The binder covers a patch of CutA, the divalent-cation tolerance protein from Shewanella, where loops run between two helices and the neighbouring strands. The patch mixes charged side chains with proline, leucine and aromatic rings. All structures and binding outcomes here come from computer prediction, and none is measured.

Target sequence: MQPEYLMVITTCPDHDCAQRIASALVQAKLAACVQIVSPVTSVYHWQEQVCQETEYPLHIKCQAKHYQQLQQELQNLHPYEVPQIVAVPLTYGLPAYFDWIKDTTQP

Starting nanobody, numbered sequentially along the chain: QVQLQESGGGLVQPGGSLRLSCAASGTTISTSSMGWYRQAPGKERELVASIEKNGLIFYAESVEGRFTISRDNVKNTLYLQMNSLKPEDTAMYYCRDYGGRSWGQGTQVTVSS

In silico complex, binder last:
Amino acid sequence: MQPEYLMVITTCPDHDCAQRIASALVQAKLAACVQIVSPVTSVYHWQEQVCQETEYPLHIKCQAKHYQQLQQELQNLHPYEVPQIVAVPLTYGLPAYFDWIKDTTQP
Amino acid sequence: QVQLQESGGGLVQPGGSLRLSCAASGTTISTSSMGWYRQAPGKERELVASIEKNGLIFYAESVEGRFTISRDNVKNTLYLQMNSLKPEDTAMYYCRDYGGRSWGQGTQVTVSS
């Protein structure tokens, strides 16, 4: 089954970066809504070391048909060389909310 | 490997100026997003200023109008010009390369009479 709607997830190094990216995606009509989530602690390997950093997740609600354009814009805006950019399908949802996502994402 | 070395910190009187430098190797700062952070004793590290790979500049409200971030692509060096320094600017200042996910070791800035 191919999803029609997605939540795309990325993580930012600070709140101001998160706010800038969130605003840009909504302004471009690539995202209907972007939630800036409370900071998380990310633990990961990078350049042969285990790193621990505070990051700000973004939960991006969009149409699947715009994913490739949304991913490209995220890569352009994101300060990391290899940012987390992943998507999960929105399998169920309020029909009026999905209609709103569709109506507001016309890039 | 990305390596960042800060310098230029020191003791200065209120109202004074300092210029911090961050010499970079293993990365090209002209095409990377870079930032300056600071951490006062007992506080969390906070963003002071950043310059994005596309040239967009951000300043924290507490330093806007007093600090200027810049870079010298020939020397591969990031700068923070700090004017009108106040005691609350006292902190360890760190350089960050966002693209390479790297931090410098820090340089101490102390503002007191």

In the starting model, the binder's Ser33 (CDR1) and Tyr98 (CDR3) lie against target Pro79. In CDR2, Glu52 forms a salt bridge with target Arg20, and Lys53 hydrogen-bonds to the backbone of target Gln75 and His78. CDR3 also reaches the target's Tyr44, Trp46 and Tyr80. This design is the first baseline, and all mutations are in the binder.

The first trial, S33L/E52R, is predicted to impair binding severely. No reliable pose emerges to replace the old contacts. Arginine would put a positive charge beside target Arg20, and leucine may be too large for the place Ser33 holds against target Pro79. Either could be responsible.

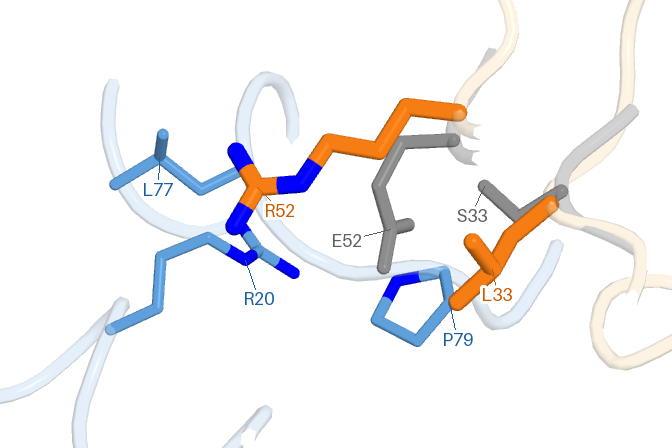
S33L/E52R laid onto the baseline pose near target Arg20, Leu77 and Pro79, with old side chains gray, new ones orange and target residues blue. Dashes in these pictures mark polar contacts in a single prediction; some don't hold up in repeat predictions, and the text doesn't count them.

With G100R/R101M in CDR3, predicted affinity falls. In the baseline, the Gly100 backbone hydrogen-bonds to target Trp46, while Arg101 lies across target Tyr44, Trp46 and Tyr80 and bonds to the backbone of Val82. The variant cannot be placed with confidence. Methionine lacks arginine's hydrogen-bond donors, and replacing glycine may restrict the loop.

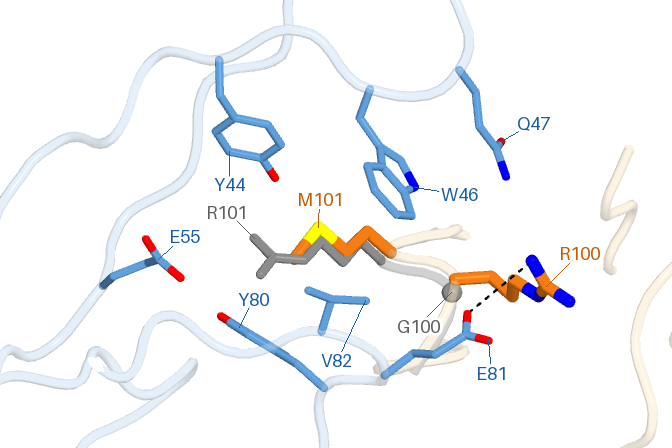
G100R/R101M beside target Tyr44, Trp46, Tyr80 and Val82.

E52L makes the modelled interaction much stronger. The salt bridge to target Arg20 disappears, and Leu52 instead rests on target Leu77 and Pro79. Binder Ser33 gains a hydrogen bond to the Pro79 backbone, and framework residues Tyr37 and Leu47 settle against target Asp14. Lys53 loses its two backbone bonds, and Gln1 leaves target Gln47. Covering nonpolar surface appears to be worth more here than a salt bridge, which must compete with water. E52L joins the baseline.

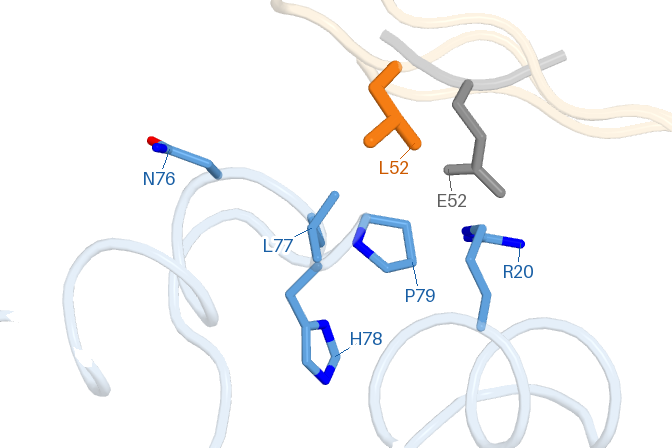
E52L among target Arg20, Leu77 and Pro79.

Predicted affinity is far lower for L52V/N54Y, which has no dependable pose. Valine is shorter than leucine and may not span target Leu77 and Pro79. Tyrosine replaces the amide of Asn54, which in this baseline hydrogen-bonds to the backbone of target Asn76. The two effects cannot be separated.

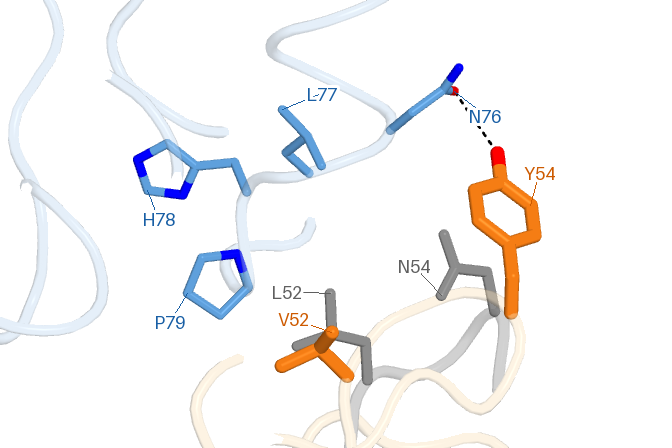
L52V/N54Y near target Asn76, Leu77 and Pro79.

S33F/Y98W is predicted to be very harmful. Ser33 touches target Pro79 and bonds to its backbone, while Tyr98 fits against target Pro13, Pro79 and Tyr80. Both replacements are larger, and phenylalanine has no hydroxyl. Crowding around Pro79 is plausible, although the model is too uncertain to show it.

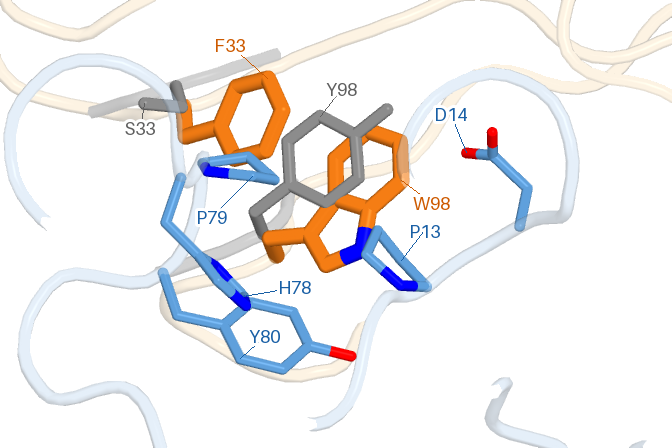
S33F/Y98W laid onto the baseline pose around target Pro13, Pro79 and Tyr80.

In the L52E/L56V trial, the modelled interaction gets much weaker. Glu52 recovers its salt bridge with target Arg20, and Lys53 its backbone bonds, but the packing on target Leu77 and Pro79 goes, as does the Ser33 hydrogen bond. Leu56 only grazed target Asn76 and Leu77, and Val56 keeps no stable contact. The return to the starting pattern points toward position 52, though valine may contribute.

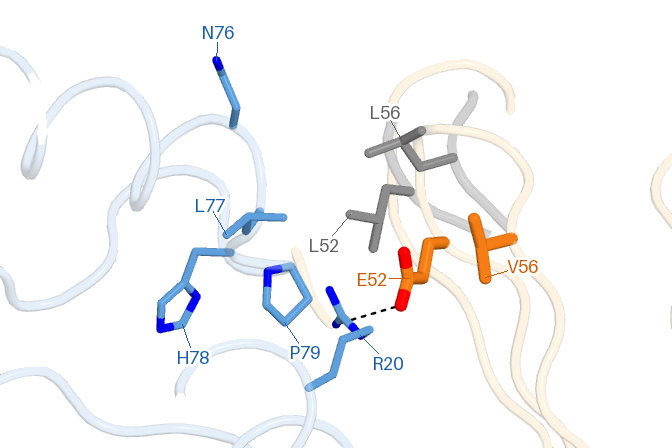
L52E/L56V near target Arg20, Asn76, Leu77 and Pro79.

For L52D/F58L, predicted affinity drops steeply. Asp52 gives up the nonpolar contacts and hardly reaches target Arg20. In CDR2, Phe58 lay against that same arginine, whereas Leu58 just brushes it. Binder Leu56 moves onto Arg20, apparently without making up the loss.

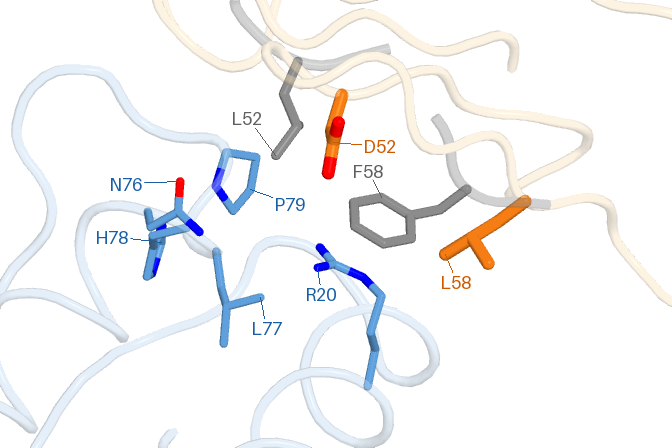
L52D/F58L beside target Arg20, Leu77 and Pro79.

L52D alone is predicted to impair binding. Aspartate again makes only marginal contact with target Arg20, and Ser33 again loses its bond to target Pro79. Aspartate resembles leucine in shape, so the result suggests that the nonpolar character of Leu52 matters. The loss is smaller than in the previous trial, implying that F58L adds a cost there.

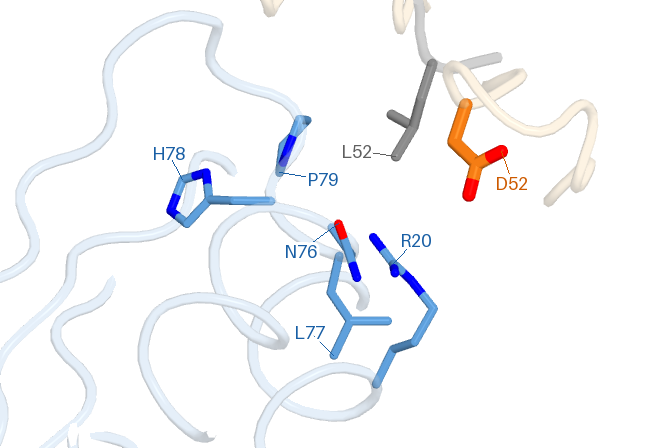
L52D between target Arg20, Leu77 and Pro79.

Predicted affinity is lower with N54G/F58T. Gly54 does not keep the hydrogen bond to target Asn76, and Thr58 leaves target Arg20 for a faint contact with Asp16. The binder shifts, losing the Ser33 bond to target Pro79 and the framework packing on Asp14. Removing two CDR2 contacts at once may let it slide.

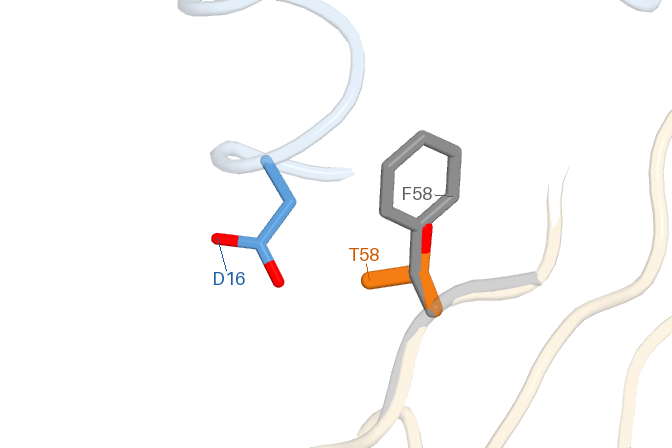
F58T near target Asp16, with the old binder laid onto the new pose.

The single mutation F58E is predicted to be harmful. Glu58 still lies against target Arg20 and adds a salt bridge, but binder Leu52 loses contact with target Leu77. As at position 52, pairing a charge with Arg20 seems not to repay lost nonpolar packing.

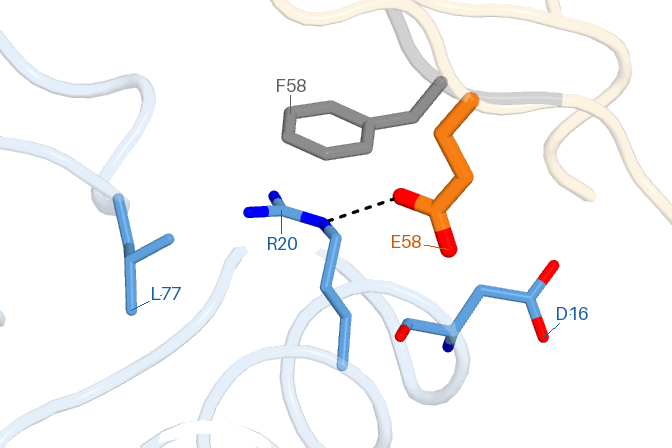
F58E beside target Asp16, Arg20 and Leu77.

G99D/R101K is predicted to improve binding. Gly99 scarcely met target Trp46, whereas Asp99 rests on target Tyr80 and Glu81 and hydrogen-bonds to the Glu81 backbone. Lys101 keeps arginine's packing on target Tyr44 and Trp46 but not its hydrogen bond to Tyr44. The new contacts may outweigh the repulsion between Asp99 and Glu81, especially as binder Lys53 forms a salt bridge with Glu81 in this model. Neither mutation can be credited alone, and both join E52L in the baseline.

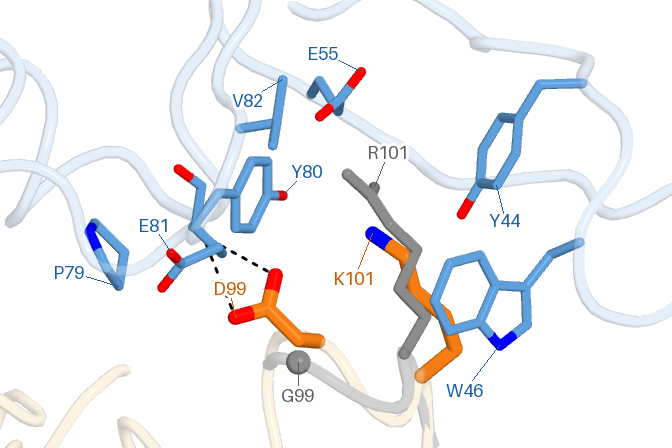
G99D/R101K against target Tyr44, Trp46, Tyr80 and Glu81.

With N54S, the modelled interaction becomes far weaker, and no convincing pose remains. Serine can form hydrogen bonds, but it may be too short to reach the backbone of target Asn76 as asparagine does. This single change suggests that Asn54 matters, in keeping with the earlier pairs containing tyrosine or glycine there.

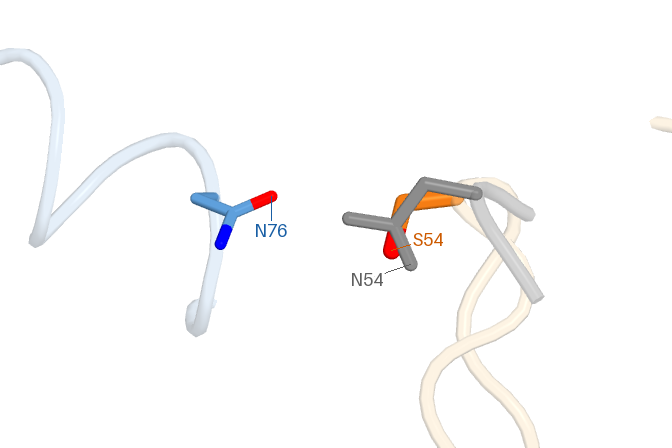
N54S laid onto the baseline pose beside target Asn76.

F58S/D99Y is predicted to be harmless, leaving affinity about the same. Ser58 swaps ring packing for a hydrogen bond to target Arg20, and Leu56 closes onto target Leu77. Tyr99 still covers target Tyr80 and Glu81, without the charge repulsion but also without the backbone bond, and the Lys53 salt bridge is lost. Gains and losses may cancel. The baseline keeps Phe58 and Asp99.

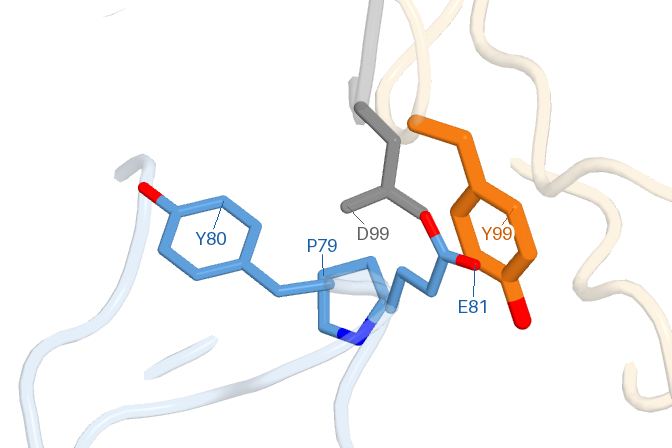
D99Y beside target Pro79, Tyr80 and Glu81.

Predicted affinity falls sharply with K53H/F58T. His53, shorter than lysine and mostly neutral, loses the salt bridge to target Glu81 and only skims the nearby loop. Thr58 stays against target Arg20. New contacts elsewhere, including a salt bridge from binder Arg96 to target Asp14, do not appear to compensate. The previous trial tolerated losing the Lys53 bridge, so that loss may not be the whole explanation.

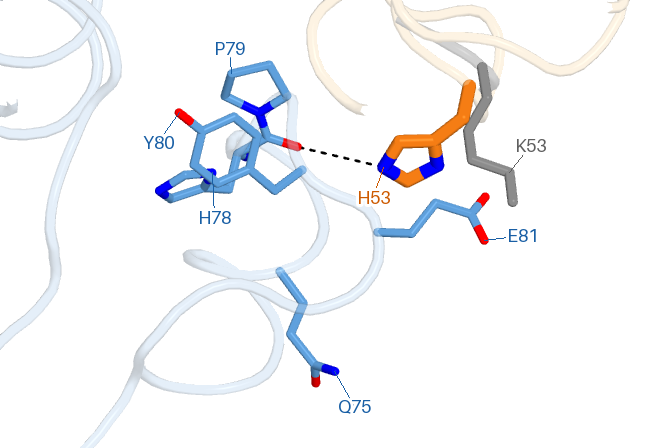
K53H near target Gln75, His78 and Glu81.

F58M is predicted to impair binding greatly. Methionine lies against target Arg20 just as phenylalanine does, so the contacts do not explain the result. A flat ring may suit arginine's planar end better than a flexible chain, although serine was tolerated here alongside D99Y.

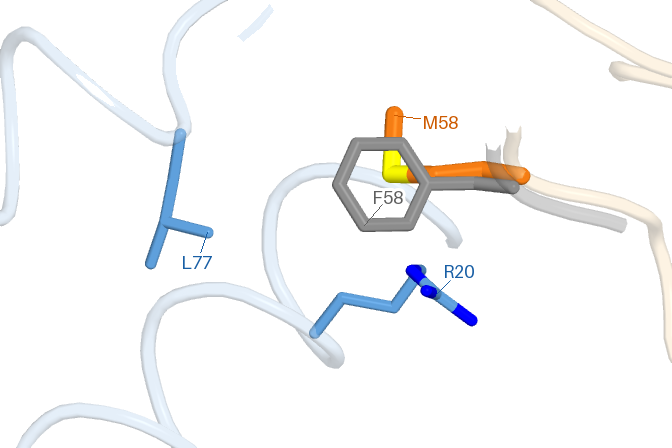
F58M next to target Arg20 and Leu77.

The L56F/F58Y trial gives a much weaker modelled interaction. Phe56 now presses on target Asn76, which leucine barely reached, and Tyr58 retains the contact with target Arg20. No lost contact accounts for the decline. The two enlarged side chains may fit poorly together.

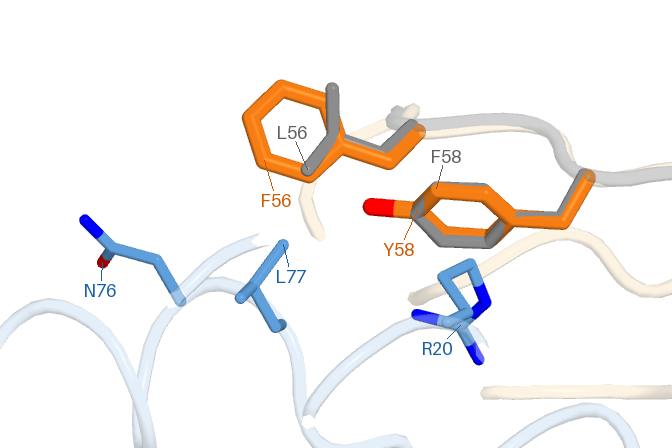
L56F/F58Y near target Arg20, Asn76 and Leu77.

On its own, L56F lowers predicted affinity. The ring lies against target Leu77, turning a marginal contact into a fuller one with no benefit, and the reason is unclear. The previous pair fares worse, which suggests that the Tyr58 hydroxyl carries a further penalty in that setting.

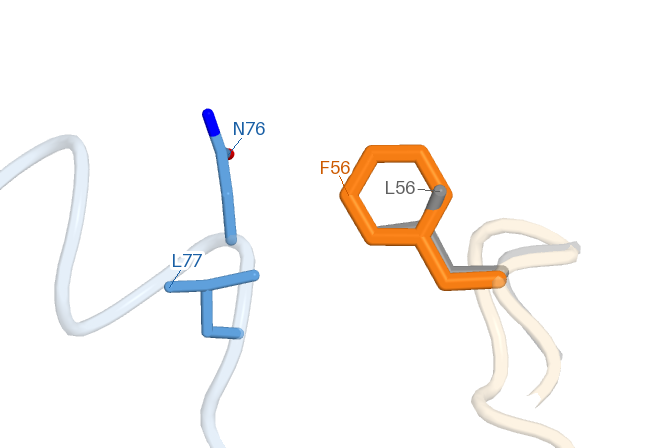
L56F beside target Asn76 and Leu77.

F58K/D99N is predicted to be strongly harmful, and the binder finds no trustworthy pose. Lysine would bring a positive charge to target Arg20. Asparagine should relieve the repulsion with target Glu81, and an uncharged residue at 99 was tolerated earlier, so Lys58 is the likelier cause, though it is not tested alone.

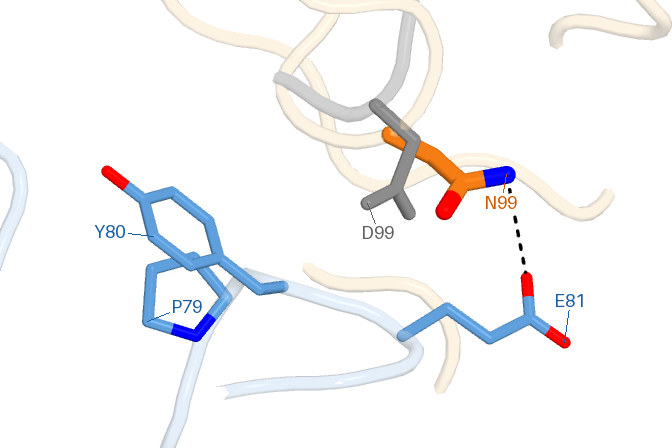
D99N near target Pro79, Tyr80 and Glu81.

For K53Y/F58E, predicted affinity is far lower, again with an unresolved pose. Tyrosine cannot form the Lys53 salt bridge with target Glu81, and glutamate removes the ring from target Arg20. F58E already did poorly on the earlier baseline, so both may contribute.

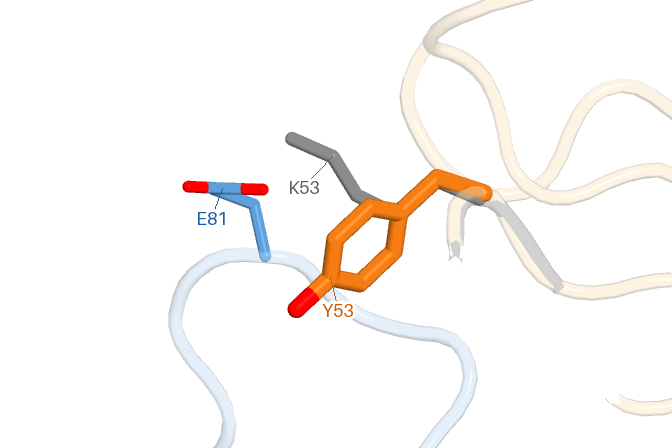
K53Y laid onto the baseline pose beside target Glu81.

The best design overall is E52L/G99D/R101K. Its predicted affinity is much higher than that of the starting nanobody, and its interface is modelled with moderate confidence.

Final sequence: QVQLQESGGGLVQPGGSLRLSCAASGTTISTSSMGWYRQAPGKERELVASILKNGLIFYAESVEGRFTISRDNVKNTLYLQMNSLKPEDTAMYYCRDYDGKSWGQGTQVTVSS

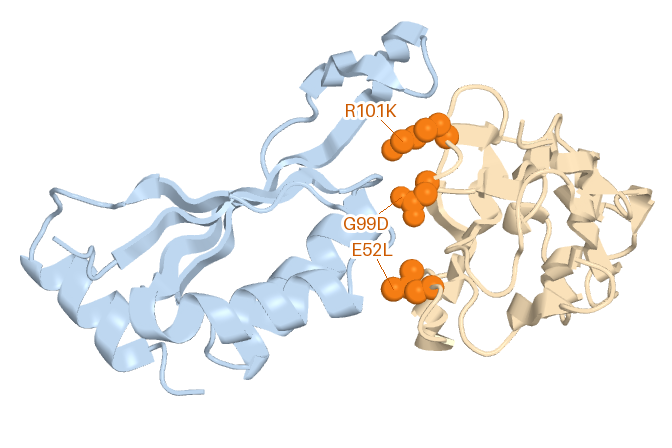
The final complex, with the target pale blue, the binder pale orange and the side chains that differ from the start as orange spheres.

The predictions favor a binder built around target Leu77 and Pro79. The clearest preference is for leucine at binder position 52, covering both. Ser33 and Tyr98 also meet Pro79, and enlarging them is disfavored, though they were only changed in pairs. In CDR2, the models favor Asn54 for its bond to the target Asn76 backbone, Lys53 opposite target Glu81, and leucine over phenylalanine at 56. Phenylalanine is the best-supported residue at 58, against target Arg20, and only serine combined with D99Y matches it. In CDR3, the favored pair is Asp99 on target Tyr80 and Glu81 with Lys101 on target Tyr44 and Trp46.

The predictions argue against trading nonpolar packing for an acid aimed at Arg20, and every variant with a new positive charge facing that arginine also fares poorly. Even conservative changes in CDR2 deserve caution, since N54S and F58M each bring a large loss in predicted affinity.